# Designing a minibinder against the flagellar protein FliN

The target is FliN from Henriciella, a switch protein of the bacterial flagellar motor. The sequence used here may represent a single domain of it.

Target sequence: MSGRASGSNLLDVPVRVDVILGEARIPMEKLSAMRGGEVIALQKSINEPVDIYVSDQLLARGRLIISNGQLGVKLSEILDEKQAA

Starting minibinder, 91 residues: PRAAIDLELRPIPGGQLLRAKRVIAPDPPEIDPDLIQVREAEGRRAVALNFSPRHLRALRRLVARRAREGVGNPDAITTLADVQREARRLQ

Predicted structure:
């Protein structure tokens, strides 16, 4: 995200939002045995908040919701910078 | 802004740590939406991987090479975009 060649103004910085859906450990044995069509459960419960990164900085947590067939996030917390790890 | 489901595999002892994320950006990674879908299963979110044999070969080759080169190395992360590119090379 180093768009410094742009000369127009500070507001041209692109914004990226990453919503972390979850993680899973995949043993080497499982990678070797995969045949296609696998379903890998993520370690977070569906009731746990997801982490929300903005430009690689963790800024919020929220719950995933489904509204009218679309995946959205209902914010539950804005993280204080002093507490971000 | 556009959105894509992305997948990262990071080397760990004995395997890989998979992280699934939704990326919202003006130029998100170009991911074939048929390769990965997010579902709910048994009270947890899950990813369903619809990989062809060529995608699986690509995944295994990349993962094995990067695990040898850099447990703990940030350049050793394998993304779904990487798997797509490698699968094209293998055809």
């Amino acid at each position: 995200m180093s768009g410094r060649a742009s000369g127009s103004n500070l507001l041209d910085v692109p914004v990226r939002v990453d919503v972390i859906l979850g993680e899973a450990r995949i043993p080497m044995e499982k990678l070797s045995a995969m045949r296609g069509g696998e379903v890998i459960a993520l370690q977070k419960s569906i009731n746990e908040p997801v982490d929300i990164y903005v430009s690689d900085q963790l800024l919020a947590r929220g719950r995933l919701i489904i509204s009218n067939g679309q995946l959205g996030v209902k914010l539950s917390e804005i993280l204080d910078e002093k507490q971000a790890a | 802004p556009r959105a894509a489901i992305d997948l990262e595999l990071r080397p760990i002892p004995g395997g890989q740590l998979l992280r699934a994320k939704r990326v919202i950006a003006p130029d998100p990674p170009e991911i074939d939406p048929d390769l990965i879908q997010v579902r709910e299963a048994e009270g947890r979110r899950a990813v369903a991987l619809n990989f062809s044999p060529r995608h699986l070969r690509a995944l295994r080759r990349l993962v094995a090479r990067r695990a040898r080169e850099g447990v703990g190395n940030p350049d050793a992360i394998t993304t779904l975009a990487d798997v797509q590119r490698e699968a094209r090379r293998l055809q």

The site comprises a target strand from Val17 to Pro27, a short helix bearing Leu31, and a strand from Gly37 to Ala41, together with adjoining loops and the more distant Leu64 and Leu71. The binder's second and fourth strands pair with these target strands through backbone hydrogen bonds, while its first helix rests against the target's helix and the following loop.

All structures here are predictions, and every effect on binding is computed from them rather than measured. Each candidate is compared with the parent sequence, meaning the best design up to that point.

## Leucine in place of Arg22

With leucine in place of Arg22, on the binder's second strand, predicted affinity rises. Both residues form a backbone hydrogen bond with target Val19 and pack against target Leu71. Leucine plausibly suits these nonpolar neighbors better because it brings no charge among them. Binder Ile5 also gains contact with target Leu71, and binder Pro13 a backbone hydrogen bond to target Arg25. This candidate becomes the parent sequence.

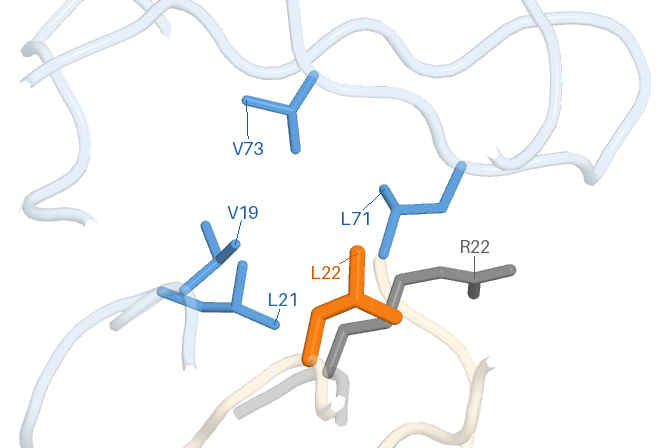
Leucine (orange) in place of Arg22 (gray), with target Val19, Leu21, Leu71 and Val73 in blue. Each close-up shows one of several predicted models, with close polar atoms joined by dashes; only those that persist from model to model count as bonds in the text.

## Methionine in place of Leu18

Methionine in place of Leu18, on the same strand, leaves predicted affinity about level. It keeps the backbone bond to target Ala24 and the packing on Ile26, and also reaches target Ile40, while the binder's Pro13 bond is lost. Either hydrophobic side chain seems adequate, and Leu18 stays.

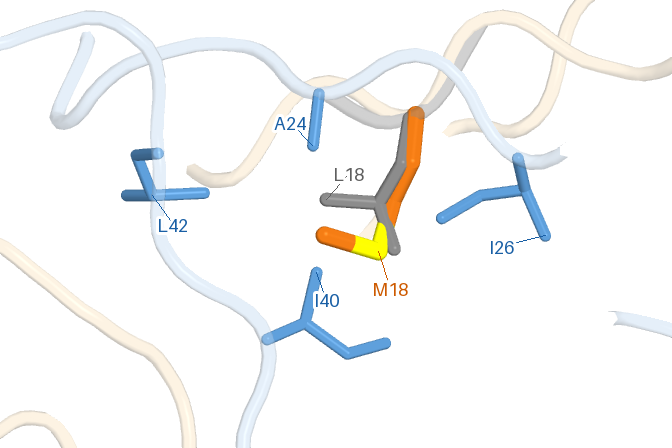
Methionine in place of Leu18, with target Ala24, Ile26, Ile40 and Leu42.

## Lysine in place of Arg60

Lysine in place of Arg60, in the binder's first helix, ranks about the same as the parent sequence. Arginine donates hydrogen bonds to the backbone of target Leu31, Ser32 and Met34, where the target helix ends. Lysine gives up the bond to Leu31 but keeps the others and the packing on Ser32, which apparently suffices. Arg60 is retained.

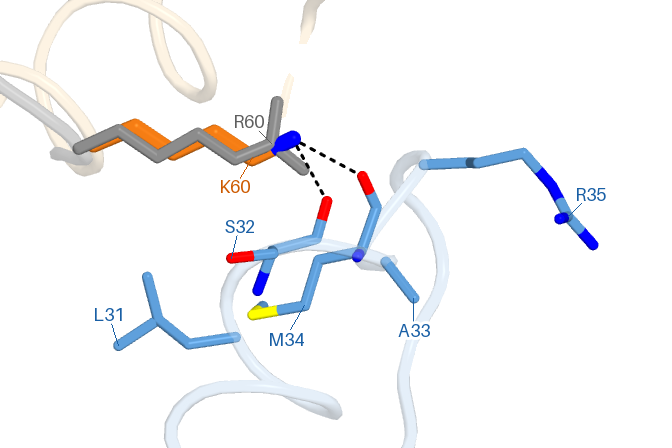
Lysine in place of Arg60, with target Leu31 through Arg35.

## Serine in place of Arg19

Serine in place of Arg19, on the second strand, is computed to be neutral. Arginine packs on target Ile20 and Glu23 and forms a salt bridge with the latter, whereas serine offers only a hydrogen bond to Glu23. The ion pair therefore seems dispensable, although Arg19 remains.

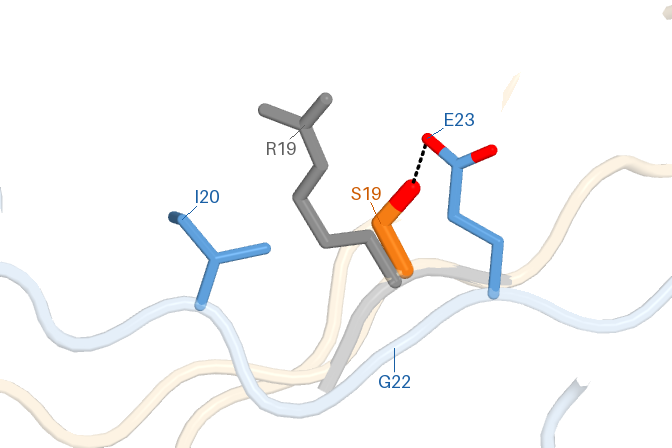
Serine in place of Arg19, with target Ile20, Gly22 and Glu23.

## Glutamine in place of Glu40

Predicted binding hardly changes with glutamine in place of Glu40, on the binder's third strand. These similarly shaped residues both pack on target Ile46, suggesting that the charge matters little. The binder's Pro13 bond disappears, and the replacement is not adopted.

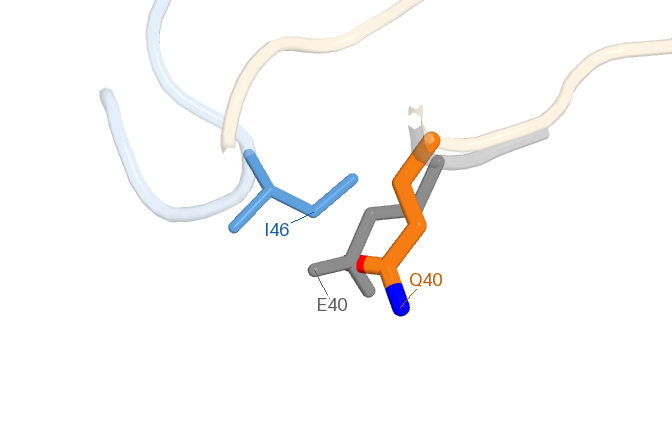
Glutamine in place of Glu40, with target Ile46.

## Serine in place of Phe51

The candidate with serine in place of Phe51 is expected to bind much like the parent sequence. Either side chain in this binder loop only grazes target Gly36 and Gly37, so the ring has little interface contact to lose. Binder Ala20 picks up packing on target Leu42. Phe51 is kept.

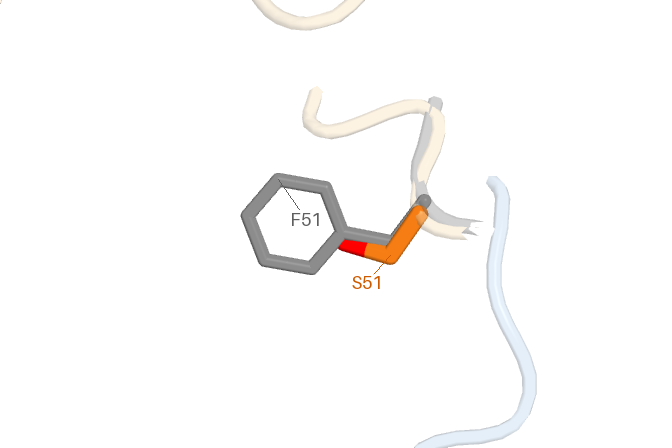
Serine in place of Phe51, with no target residue near enough to be drawn.

## Valine in place of Ala46

Valine in place of Ala46, on the binder's fourth strand, makes no appreciable difference to the ranking. It turns glancing contact into packing on target Val39 and Ala41, and binder Glu40 reaches target Ile66. However, binder Arg45 loses its contacts with target Leu21 and its backbone bond with Lys44. These shifts may cancel, and Ala46 stays.

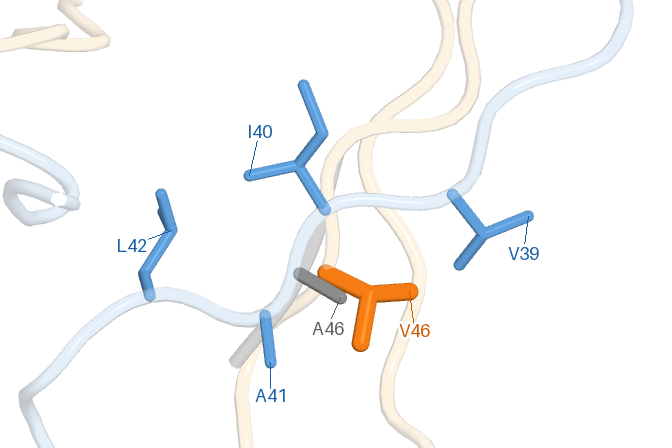
Valine in place of Ala46, with target Val39 through Leu42.

## Asparagine in place of Leu49

With asparagine in place of Leu49, further along that strand, predicted affinity holds steady. Backbone pairing with target Gly37 and Glu38 persists, and the new amide bonds to the backbone of those residues, perhaps compensating for lost packing on target Ile40. Binder Leu17 gains contact with target Arg25 as Pro13 loses its bond there. Leu49 is retained.

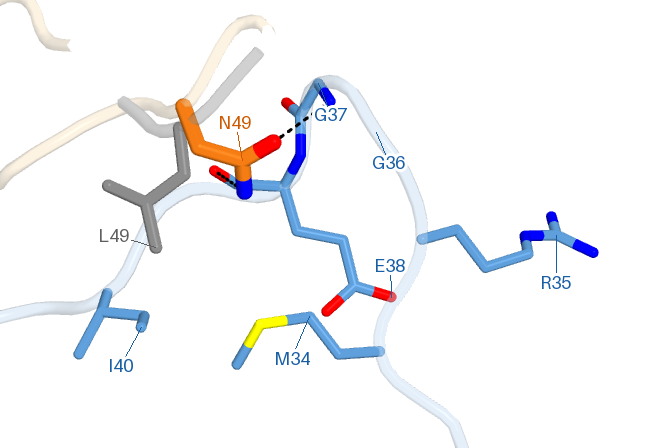
Asparagine in place of Leu49, with target Met34 through Glu38 and Ile40.

## Tyrosine in place of Pro26

Tyrosine in place of Pro26, in the loop after the binder's second strand, ranks alongside the parent sequence. Proline packs on target Pro14, whereas tyrosine finds no consistent partner. This peripheral contact appears to contribute little, and the replacement is set aside.

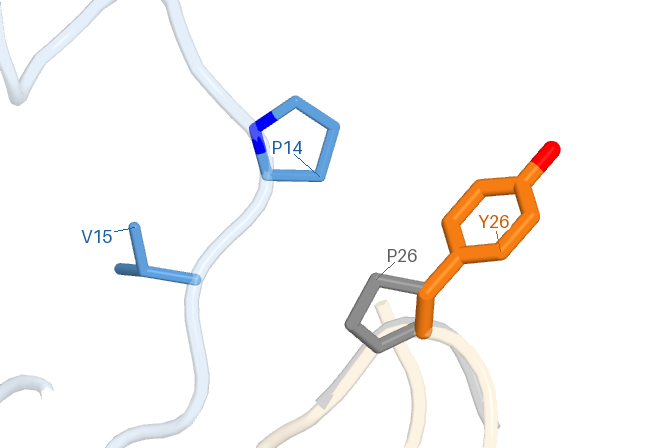
Tyrosine in place of Pro26, with target Pro14 and Val15.

## Glutamine in place of Arg45

Glutamine in place of Arg45, on the fourth strand, is computed to be neither favorable nor unfavorable. Arginine packs on target Leu21, Leu42 and Leu64 and bonds to the backbone of Leu21, Ile46 and Glu48. Glutamine loses those side-chain bonds and the Leu21 packing, but adds packing on target Lys44 and Ile46 and preserves backbone pairing with Leu42 and Lys44. The exchange seems even, so the parent sequence stands.

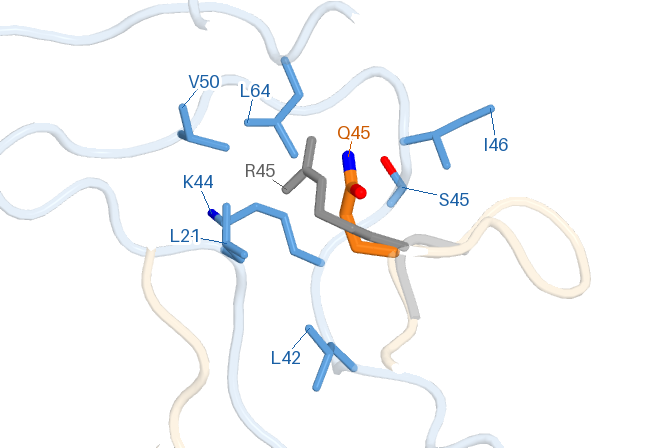
Glutamine in place of Arg45, with target Leu21, Leu42, Lys44, Ile46 and Leu64 among the residues shown.

## Phenylalanine in place of Leu56

Phenylalanine in place of Leu56, in the first helix, is predicted to bind about as tightly as the parent sequence. The ring extends leucine's packing on target Met34 and Arg35 to Gly36 and Glu38. Possibly offsetting this, binder Leu49 loses its backbone bond with target Gly37, and binder Arg60 its bond to target Ser32. Leu56 remains.

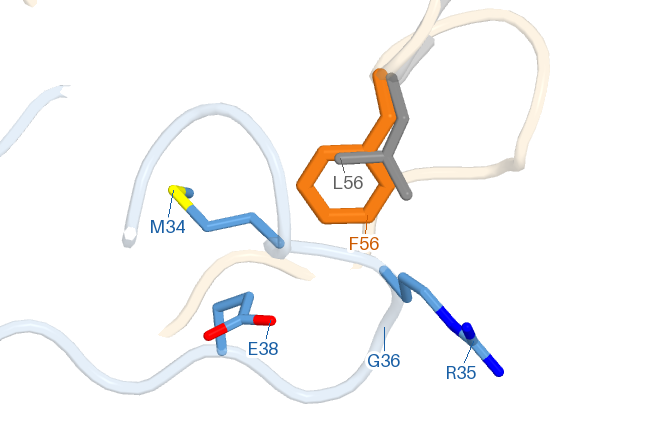
Phenylalanine in place of Leu56, with target Met34, Arg35, Gly36 and Glu38.

## Valine in place of Ile5

Valine in place of Ile5, on the binder's first strand, has little computed effect. Isoleucine packs on target Leu71, while the shorter valine merely brushes Leu21 and Leu71. That packing seems a minor contribution, but Ile5 is kept.

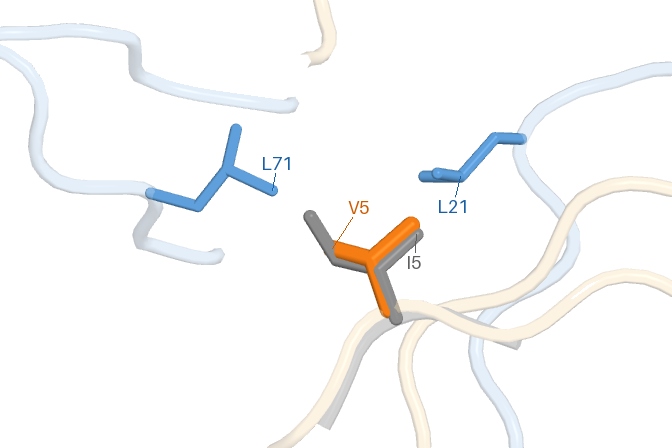
Valine in place of Ile5, with target Leu21 and Leu71.

## Methionine in place of Ala25

Predicted affinity is essentially unchanged by methionine in place of Ala25, at the end of the second strand. Both residues pack on target Arg16, so the extra length finds no new partner, and the contacts of binder Pro13 and Pro26 lapse. Ala25 stays.

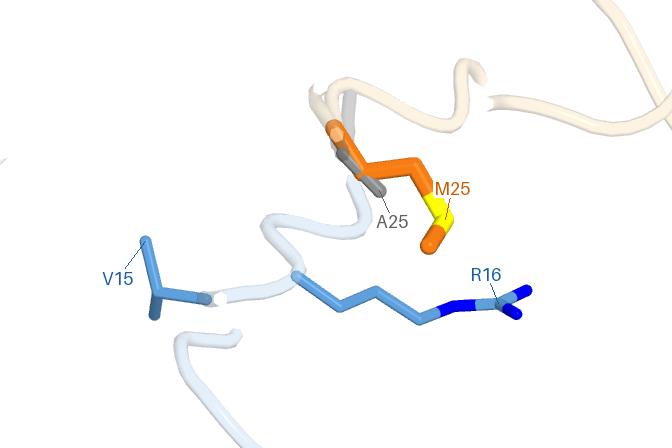
Methionine in place of Ala25, with target Val15 and Arg16.

## Tryptophan in place of Leu59

Tryptophan in place of Leu59, in the first helix, yields a similar ranking. The large ring packs on target Leu31 and Met34, which leucine scarcely reaches. Binder Glu40 gains contact with target Ile66, binder Arg45 trades its Leu21 contacts for a bond to the backbone of target Ser45, and the binder's Pro13 bond is lost. The added packing brings no net predicted benefit and is not carried forward.

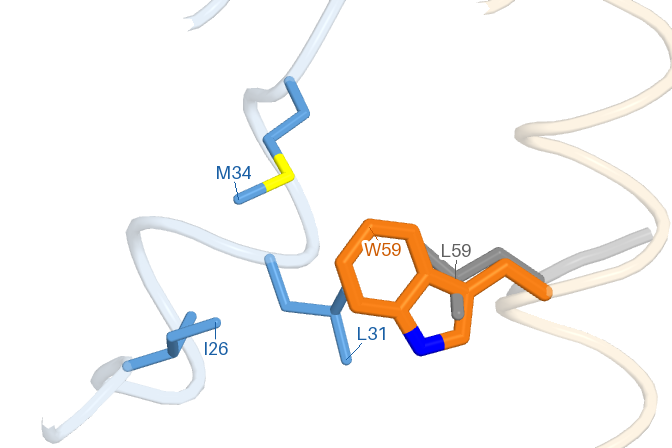
Tryptophan in place of Leu59, with target Ile26, Leu31 and Met34.

## Alanine in place of Arg44

Alanine in place of Arg44, on the fourth strand, is computed to be neutral. Arginine's packing on target Ala41 and its bond to the Leu42 backbone give way to faint contact with target Lys44 through Ile46. Binder Ala20 gains packing on target Leu42, and binder Pro26 leaves target Pro14. The long side chain seems unnecessary, though Arg44 is retained.

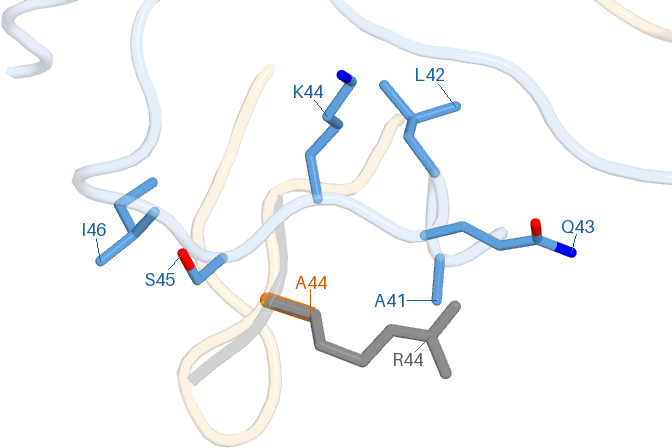
Alanine in place of Arg44, with target Ala41 through Ile46.

## Glutamate in place of Arg44

Glutamate in place of Arg44 is expected to give a binder of comparable strength. It only skims target Ala41 and Gln43 through Ile46, losing arginine's contacts, while binder Ala20 again meets target Leu42. Together with the alanine result, this suggests indifference to charge here. The parent sequence is unchanged.

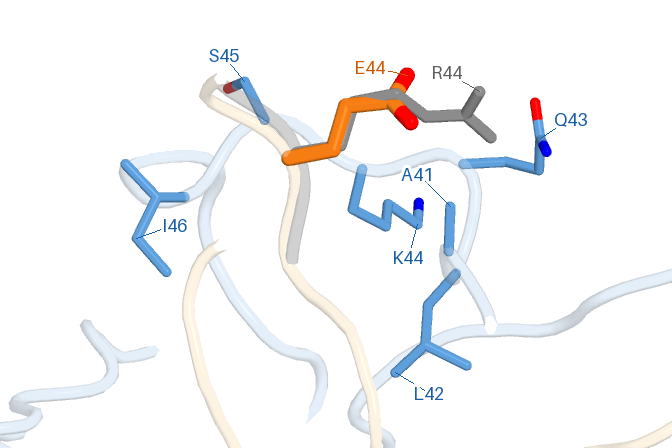
Glutamate in place of Arg44, with target Ala41 through Ile46.

## Threonine in place of Arg45

The candidate with threonine in place of Arg45 is predicted to bind more tightly. Threonine keeps the backbone pairing with target Leu42 and Lys44 and packs on Leu42, Ile46 and Leu64, giving up arginine's side-chain bonds and its contact with Leu21. Binder Leu17 also gains packing on target Arg25.

Glutamine made similar contacts without a predicted gain, so neither the contacts nor loss of charge alone explain the result. Threonine's short, beta-branched side chain may better suit a strand lying against this hydrophobic patch. The replacement is carried forward.

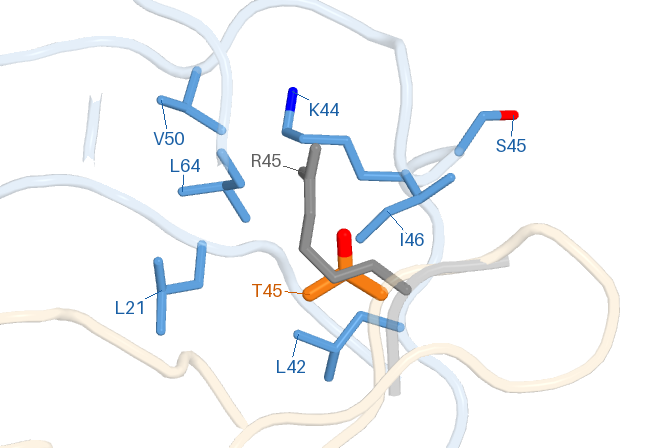
Threonine in place of Arg45, with target Leu21, Leu42, Lys44, Ile46 and Leu64 among the residues shown.

## The resulting design

The best design carries leucine in place of Arg22 and threonine in place of Arg45. It ranks far higher than the starting design, and its interface is predicted with confidence.

Final sequence: PRAAIDLELRPIPGGQLLRAKLVIAPDPPEIDPDLIQVREAEGRTAVALNFSPRHLRALRRLVARRAREGVGNPDAITTLADVQREARRLQ

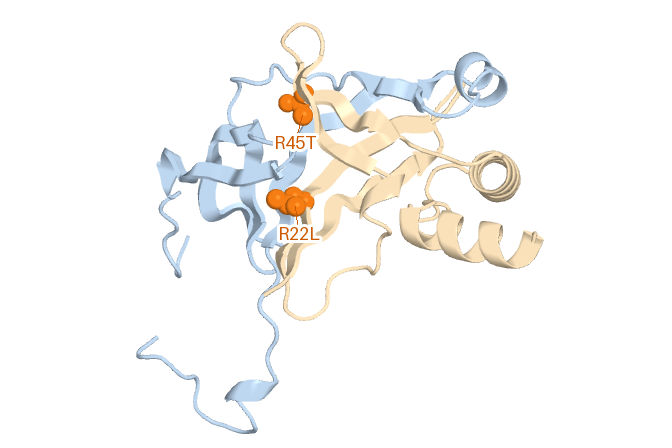
The whole final complex, with the target pale blue, the binder pale orange and the side chains that differ from the start as orange spheres.

## What the target wants from a binder

The predictions favor an interface built on strand pairing. Binder residues 14 to 24 run along target Met28 to Val17, and binder residues 43 to 49 along target Ile46 to Gly37. Within this framework, they favor a nonpolar leucine at binder position 22, against target Val19 and Leu71, and a compact threonine at position 45, against target Leu42, Ile46 and Leu64. Arginine is best avoided at both, and glutamine at 45 offers no computed advantage over it.

Hydrophobic side chains at binder positions 18, 56, 59 and 63 cover target Ile26, Leu31 and Met34, while arginine or lysine at 60 bonds to the backbone at the end of the target helix. Binder positions 19, 40 and 44 tolerate changes of charge. Extra bulk at 25, 26, 46, 56 or 59 brings no predicted gain, so the predictions favor matching side chains to the hydrophobic patches beside the paired strands over simply enlarging them.